Engineer: The target is a lipocalin-like domain-containing protein.

Target sequence: MSVTKLEKAEADHGFIGIWHIYEMSEWDEDYFNMETQAYIEIQADNSGDFQFGLVSGYIDGYIEQTGDKERLSFTWEGQDEMDEANGSGWLELNGDDDVEGLIGFHMGDRSTFQAKRAS

Starting minibinder: RPRLISFREFRKRSGEILEAKADYLEYMQEFIRENPGEAEEYQAKLAYHEERFEKLLEREAAR

The two are predicted to dock like this:
């Protein structure tokens, strides 16, 4: 079968995959990569998980249209160090291999982030 | 009554990450010493952070 570059309609929703975070507004790289490479992973069903620094969580998300852009909006539940934590956030694509977004704690800190597709 | 500040909050006030983690462990030890009635809970948190400090040292040594 020949290649189809179907534009692939590509990309049904281009958020699927593993994204490595390389910038956050509230924390520097020394913090957000202190435990492991900071990341967000999105599955086909818009679930996923993330970790930055000592914060990790499971994502429950949905795709929405905002103007002429797509956004994956989500809530999350997980841990901040040894404490349970939860919050919300979103991602938007900047081309096929870059996203920006926000991760926030319920009634707490919020940070922007930027990430690159890992593979 | 005083509460234990998380490392995430503590780090915002400290410099290099390795130094911040070492200082945080000292802060926790003093906190536990001053609050003996809840030592069991805070000892678990201290062990958690000690383990993370070891992992951080290994990562930095590999650079």
């Amino acid at each position: 079968m020949s290649v189809t570059k179907l534009e692939k309609a590509e990309a049904d929703h281009g958020f699927i995959g593993i994204w490595h975070i390389y910038e956050m507004s509230e924390w520097d790289e020394d913090y957000f990569n202190m435990e492991t490479q900071a990341y967000i992973e999105i599955q086909a069903d818009n679930s996923g998980d993330f970790q930055f620094g000592l914060v990790s969580g499971y994502i429950d998300g949905y795709i929405e249209q905002t103007g002429d852009k797509e956004r994956l909006s989500f809530t999350w539940e997980g841990q901040d160090e040894m404490d349970e934590a939860n919050g919300s956030g979103w991602l938007e694509l900047n081309g096929d291999d870059d996203v920006e977004g926000l991760i926030g704690f319920h009634m707490g800190d919020r940070s922007t982030f930027q990430a690159k597709r890992a593979s | 009554r005083p509460r234990l500040i998380s490392f995430r909050e503590f780090r915002k006030r400290s410099g290099e990450i390795l130094e911040a983690k070492a200082d945080y462990l000292e802060y926790m030890q003093e906190f536990i010493r001053e609050n003996p009635g809840e030592a069991e809970e805070y000892q678990a948190k201290l062990a958690y952070h000690e383990e993370r400090f070891e992992k951080l040292l290994e990562r930095e040594a590999a650079r």

All structures and binding changes here are computed predictions, not laboratory measurements.

The first step is G37E/A44R/F53Y. The binder's Ala44, on helix 3, grazes target Met82, while its Gly37 in a loop and Phe53 on helix 3 have no lasting contact. Good idea or bad idea for binding?

Analyst: Good idea: predicted affinity rises, and this becomes the running best. Arg44 still only grazes Met82, and the other two stay off the target, so the contacts don't explain the gain.

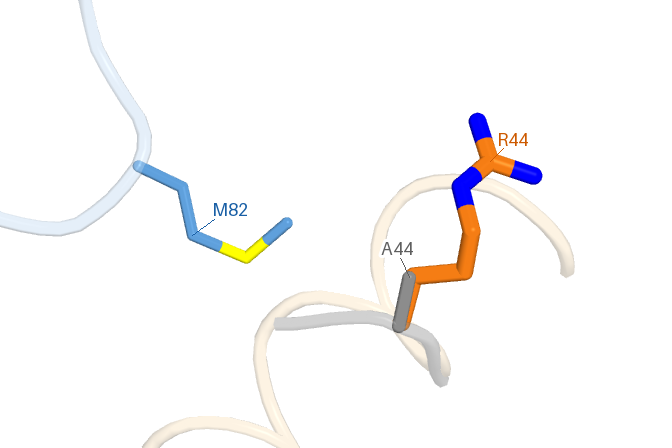
A44R beside target Met82, with the old side chain gray, the new one orange and the target's residues blue. These views use one predicted model apiece and draw its polar contacts as dashes; the discussion ignores those that don't recur across predictions.

Engineer: Binder Arg59, on helix 3, hydrogen-bonds to the backbone of target Met34. Is the R59E variant a poorer binder than the running best?

Analyst: No, it is predicted to be equivalent, and isn't kept. Glu59 finds no stable partner, and binder Arg52 and Leu56 stop resting against target Glu35 and Met34. These contacts appear dispensable.

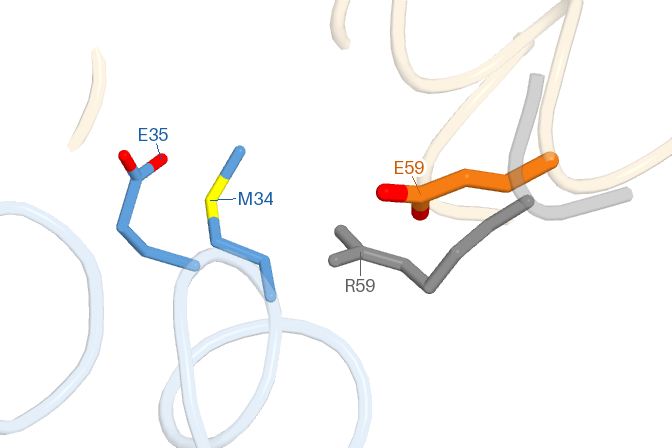
R59E with target Met34 and Glu35.

Engineer: Binder His49, on helix 3, lies against target Glu81 and hydrogen-bonds to it. Is H49N an upgrade?

Analyst: No, a large predicted downgrade. Asn49 keeps a hydrogen bond but loses the packing. Binder Arg8 also loses its backbone hydrogen bond to Glu81, and binder Arg52 its packing against target Glu35 and Leu54. The ring probably supplies a fit that the smaller amide cannot.

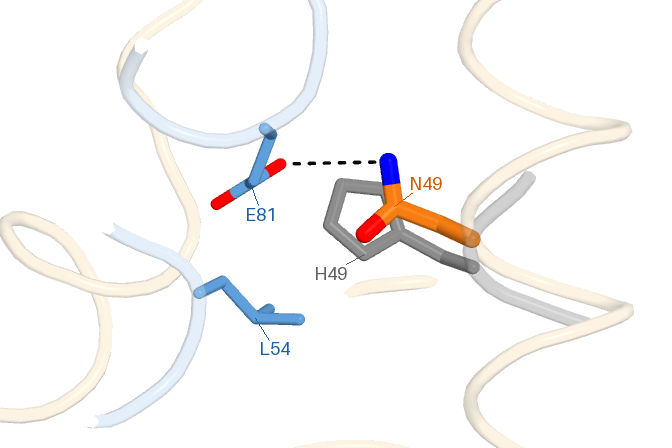
H49N with target Leu54 and Glu81.

Engineer: On helix 2, binder Lys21 just brushes target Met34 and Leu54. K21L: good idea or bad?

Analyst: Neither, really. Predicted binding holds steady, so lysine stays. Leu21 brushes only Met34, and binder Arg52 stops packing against target Glu35. The leucine probably buries too little surface to help.

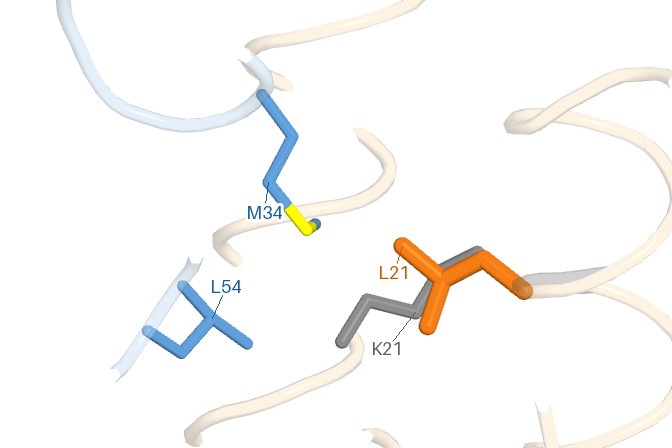
K21L near target Met34 and Leu54.

Engineer: Binder Ile17, on helix 2, rests on target Asp30. On helix 3, its Arg44 grazes target Met82 and its Tyr48 covers target Glu81 and Met82. Is I17L/R44K/Y48F a poorer binder?

Analyst: No, an equivalent one as modelled, and none of it carries forward. Leu17 reaches target Met34 as well as Asp30, while Lys44 and Phe48 keep the old contacts. Binder Arg11 gains a salt bridge to Asp30, but binder Arg52 and Leu56 lose their packing against target Glu35 and Met34. Gains and losses may cancel.

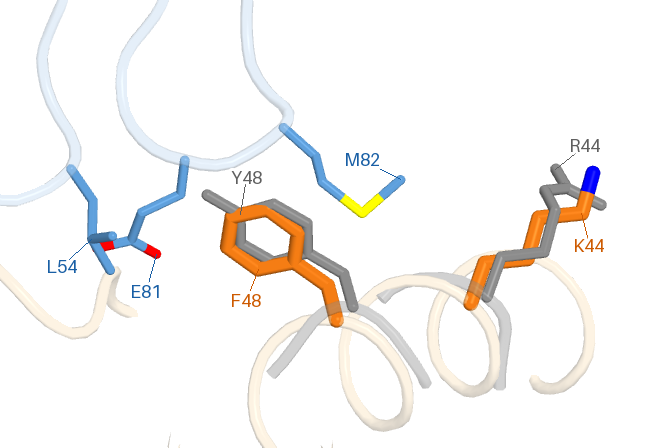
Y48F and R44K with target Leu54, Glu81 and Met82.

Engineer: On helix 1, binder Arg11 pairs with target Asp28 and leans on Tyr31, and binder Lys12 pairs with target Glu26 and Asp109. Binder His49 holds target Glu81. Is R11I/K12L/H49F an upgrade?

Analyst: No, a steep downgrade in the prediction. Ile11 lies against target Trp27 and Tyr31, and Leu12 against Asp109, but their salt bridges are gone. Phe49 leaves Glu81 and only skims target Met34 and Leu54. Stripping polar partners from an acidic surface is the likely cost, though no single edit can be blamed.

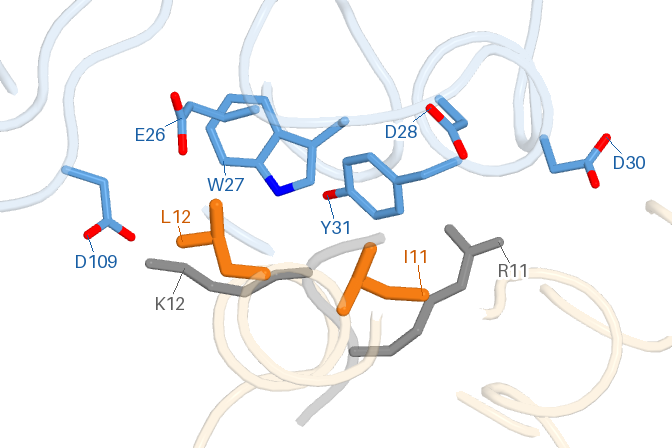
K12L and R11I with target Glu26, Trp27, Asp28, Asp30, Tyr31 and Asp109.

Engineer: R11K alone replaces the binder arginine that meets target Asp28 and Tyr31. Good idea or bad?

Analyst: Good idea: computed affinity rises, making this the running best. Lys11 keeps Tyr31 and moves its salt bridge to target Asp30. Binder Ile17 gains a backbone hydrogen bond to that same aspartate, and binder Lys12 settles against target Trp27. The shorter cation may hold Asp30 where the start of helix 2 can also reach it.

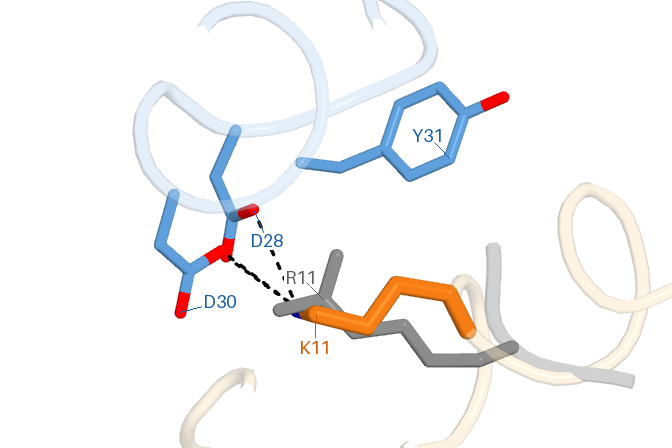
R11K with target Asp28, Asp30 and Tyr31.

Engineer: Binder Tyr48 lies across target Glu81 and Met82. Is Y48E a poorer binder than the running best?

Analyst: Yes, it is predicted to be far poorer. Glu48 keeps Met82 but loses Glu81, and a new contact between binder Lys12 and target Glu26 doesn't compensate. Removing the ring and placing a negative charge near Glu81 probably both hurt.

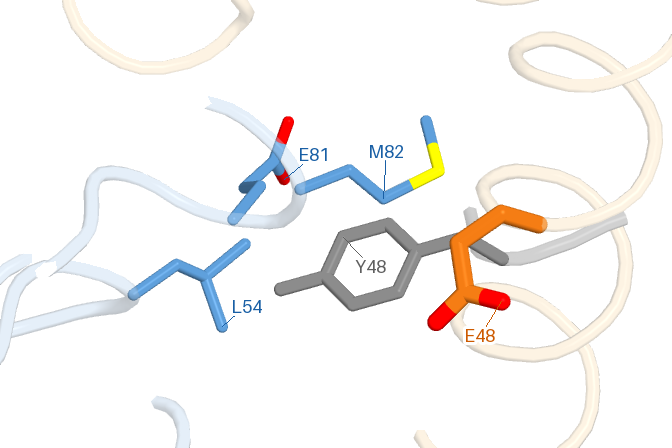
Y48E with target Leu54, Glu81 and Met82.

Engineer: Binder Glu16, in a loop, skims target Asp30. Its neighbour Ile17 has the backbone bond to Asp30 and sits against it and target Met34. Is E16P/I17L an upgrade?

Analyst: Yes, a predicted upgrade, and both edits join the running best. Both positions keep their contacts, and binder Leu56 comes off Met34, so contacts offer no explanation. Proline might stiffen the loop, or losing the glutamate might ease repulsion, but neither edit is isolated.

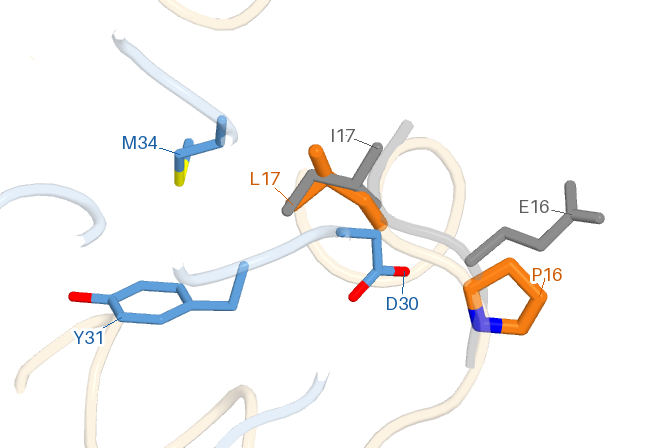
I17L and E16P with target Asp30, Tyr31 and Met34.

Engineer: On helix 3, binder Tyr48 covers target Glu81 and Met82, while binder Lys55 has no regular partner. Y48F/K55R: good idea or bad?

Analyst: Neither. Expected binding is about level, and the running best stands. Phe48 packs as tyrosine does, and Arg55 adds a salt bridge to target Glu35. That pairing may only just repay the cost of displacing water from the charges.

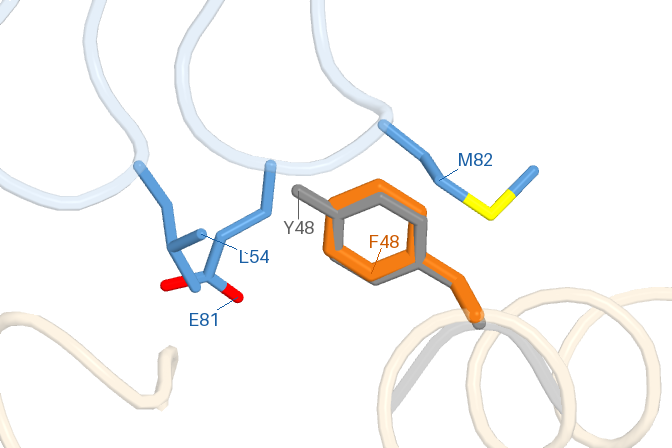
Y48F with target Leu54, Glu81 and Met82.

Engineer: Binder Phe7, on helix 1, nestles against target Tyr31 and Met34, with a backbone hydrogen bond to Glu81. Binder Lys12 engages target Glu26, Trp27 and Asp109, and binder Pro16 grazes target Asp30. Is F7K/K12G/P16V a poorer binder?

Analyst: Yes, far poorer by prediction. No reliable bound arrangement emerges, so the new contacts can't be described. Losing an aromatic anchor, salt bridges and loop rigidity together could plausibly undo the interface.

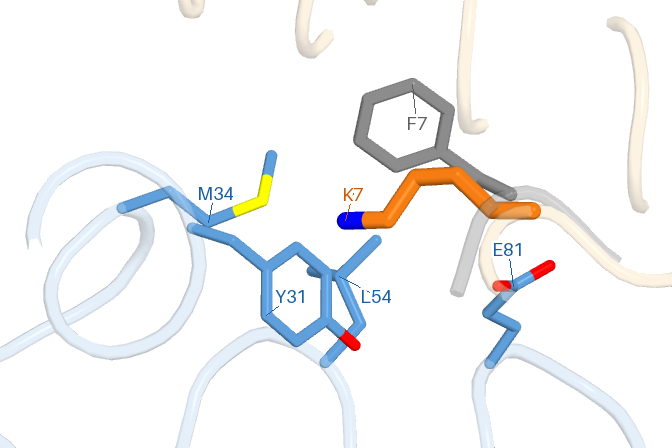
F7K, laid onto the earlier design's pose, with target Tyr31, Met34, Leu54 and Glu81.

Engineer: Binder Lys21 brushes target Met34 and Leu54, and binder Gln29, also on helix 2, makes no lasting contact. Binder Arg52 pairs with target Glu35 and leans on Leu54. Is K21Y/Q29R/R52I an upgrade?

Analyst: No, more of a predicted sidegrade, so it is set aside. Tyr21 rests on Met34, Arg29 stays clear, and Ile52 keeps Leu54 without the salt bridge. Binder Lys11 picks up target Asp28. The Glu35 bridge seems either minor or offset by these gains.

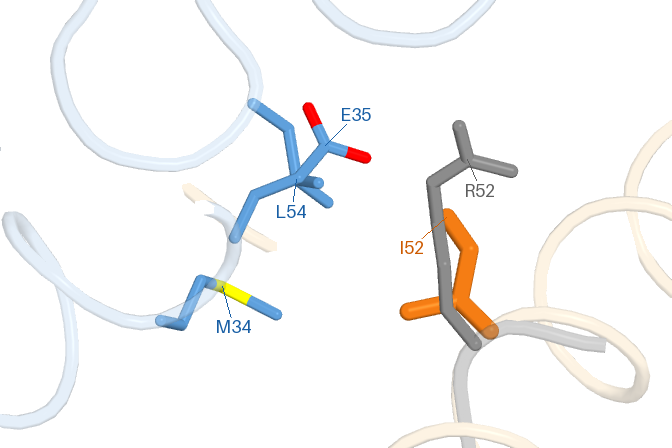
R52I with target Met34, Glu35 and Leu54.

Engineer: Binder Lys11 bridges to target Asp30 and lies along Tyr31. Is K11M a good idea or a bad one?

Analyst: Bad idea; predicted binding drops. Met11 keeps Tyr31, but the salt bridge goes, as does binder Leu17's backbone bond to Asp30. Methionine is close to lysine in size, which suggests the charge is what matters.

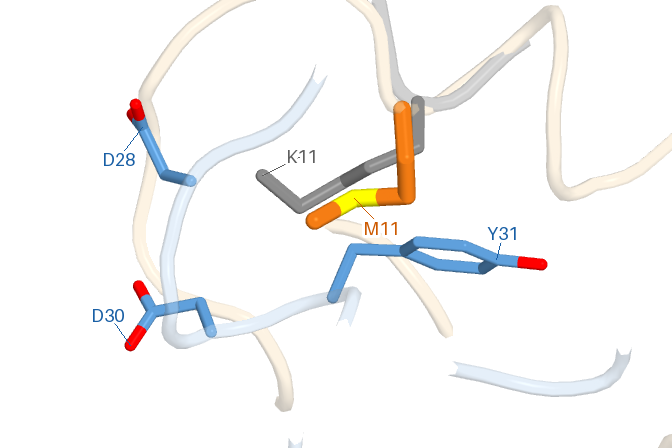
K11M with target Asp28, Asp30 and Tyr31.

Engineer: Binder Lys21 lightly touches target Met34 and Leu54, and binder Glu50, on helix 3, has no steady partner on the target. Is K21Y/E50Q a poorer binder?

Analyst: No, it is modelled as equivalent and isn't adopted. Tyr21 makes fuller contact with Met34, while Gln50 remains uninvolved. Removing a negative charge outside the interface appears to do little here.

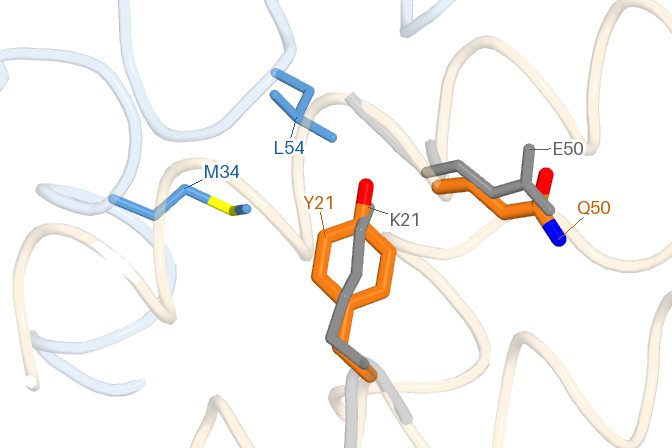
K21Y and E50Q with target Met34 and Leu54.

Engineer: And K21Y by itself, replacing that light touch on target Met34 and Leu54: an upgrade?

Analyst: No, a sidegrade in the prediction, so Lys21 remains. The ring again lies against Met34. With leucine also neutral, this binder position is probably peripheral.

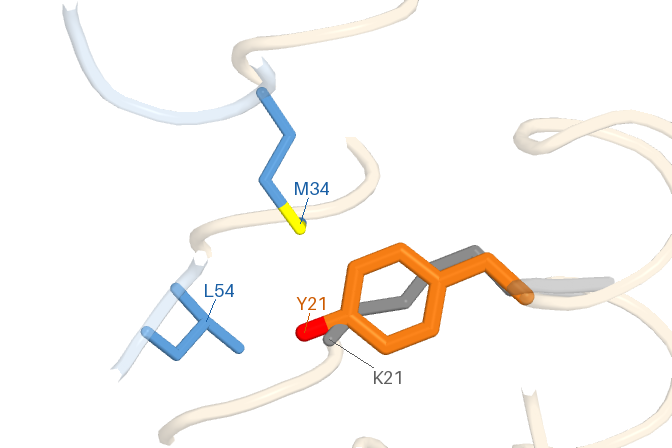
K21Y with target Met34 and Leu54.

Engineer: Binder Arg8, on helix 1, sits among target Trp27, Tyr31, Asp80 and Phe105. It forms salt bridges with target Asp80 and Asp109, and backbone hydrogen bonds to Trp27 and Glu81. R8Y: good idea or bad?

Analyst: Bad idea; computed affinity falls. Tyr8 keeps Trp27, Phe105 and the Glu81 bond, and it touches and hydrogen-bonds to Asp109, while binder Leu56 regains target Met34. But the salt bridges vanish, along with the Tyr31 and Asp80 packing and the Trp27 bond. This aromatic, acidic pocket seems to suit arginine's flat, charged tip.

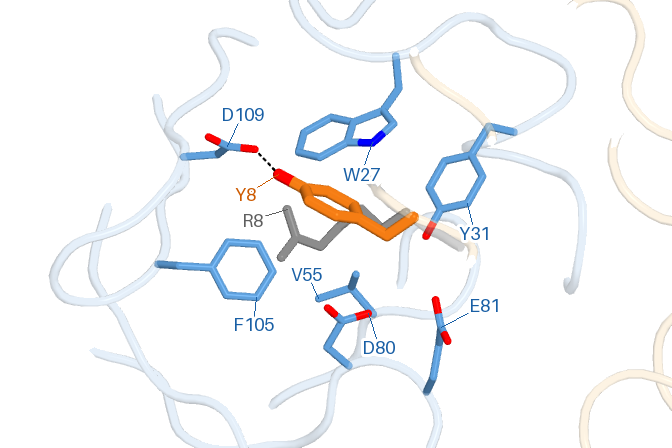
R8Y with target Trp27, Tyr31, Val55, Asp80, Glu81, Phe105 and Asp109.

Engineer: Binder Ser6, in a loop, skims target Asp80 and Glu81. Binder Phe7 rests on target Tyr31 and Met34, and binder Lys11 meets target Asp30 and Tyr31. Is S6R/F7V/K11F a poorer binder?

Analyst: Yes, much poorer as predicted, despite new contacts. Arg6 bridges to target Asp80 and Asp83, Val7 adds packing against target Leu54 and Glu81, and Phe11 covers Asp30, Tyr31 and Met34. However, the Asp30 salt bridge disappears, binder Arg8 loses its backbone bond to Glu81, and binder Lys12 loses target Trp27 and Asp109. Together the edits seem to displace interactions worth more than those they add.

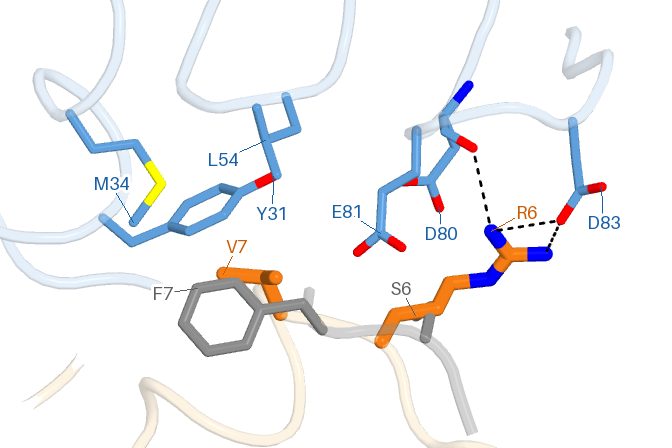
F7V and S6R with target Tyr31, Met34, Leu54, Desp80, Glu81 and Asp83.

Engineer: Y48F alone takes the hydroxyl off the binder ring that covers target Glu81 and Met82. Is it an upgrade?

Analyst: No, a computed sidegrade, and tyrosine stays. Phe48 keeps both contacts. Set beside the large loss with glutamate, this suggests that the ring does the work and the hydroxyl is optional.

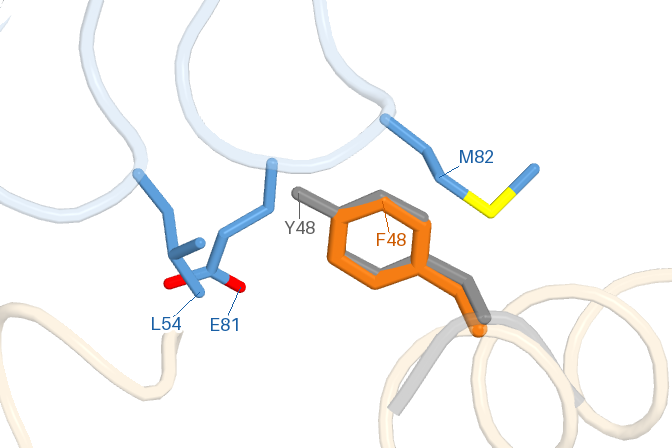
Y48F beside target Leu54, Glu81 and Met82.

Engineer: Binder Phe7 sits against target Tyr31 and Met34 with its backbone bond to Glu81, and binder Arg44 grazes target Met82. F7Y/R44K: good idea or bad?

Analyst: Bad idea; predicted binding drops sharply. Both new residues keep the old contacts, but binder Lys11 switches from target Asp30 to Asp28, binder Leu17 loses its bond to Asp30, and binder Arg52 leaves target Leu54. Since R44K also appears in a neutral step, crowding by the new hydroxyl is a reasonable suspicion, though F7Y is not isolated.

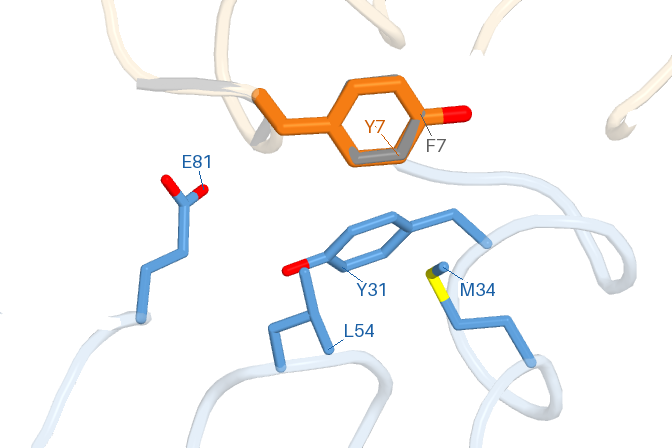
F7Y with target Tyr31, Met34, Leu54 and Glu81.

Engineer: Which design is best overall?

Analyst: The one carrying R11K/E16P/I17L/G37E/A44R/F53Y. It is predicted to bind far better than the start, with a confidently modelled interface.

Final sequence: RPRLISFREFKKRSGPLLEAKADYLEYMQEFIRENPEEAEEYQRKLAYHEERYEKLLEREAAR

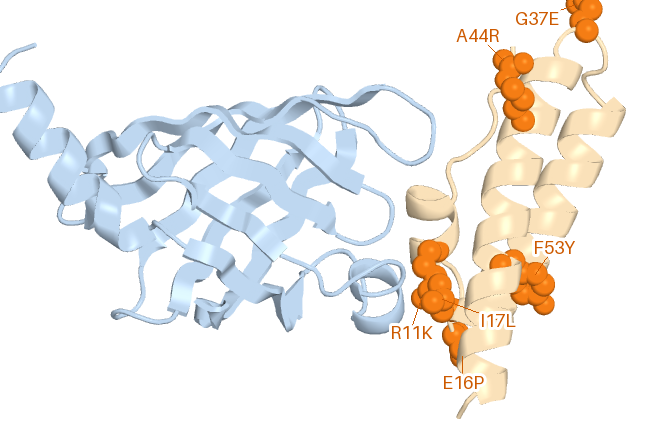
The whole final complex, with the target pale blue, the binder pale orange and the side chains that differ from the start as orange spheres.

Engineer: What does this target want from a binder?

Analyst: The predictions favor positive charges on helix 1, placed to match the target's acids. Binder Arg8 fills the aromatic pocket and pairs with target Asp80 and Asp109. At binder position 11, lysine paired with target Asp30 does better than arginine or methionine. Binder Lys12 reaches target Glu26 and Asp109, though its contribution is never isolated.

They also favor rings at three binder positions: phenylalanine at 7 against target Tyr31 and Met34, tyrosine or phenylalanine at 48 over target Glu81 and Met82, and histidine at 49, which both packs and hydrogen-bonds with Glu81. The case for Phe7 rests on combined edits, all of which fare far worse. Binder Pro16 and Leu17 are favored as a pair beside target Asp30. Binder Lys45 meets target Met82 and Asp83 but is untested, while binder positions 21, 52, 55 and 59 tolerate the edits tried.

The predictions argue against removing the positive charges at binder positions 8 and 11, putting an acid at 48 or shrinking His49, and they suggest caution at 7 and 12. Extra contacts at the edge bring little expected benefit, so preserving the interactions around target Asp30, Glu81 and Asp109 comes first.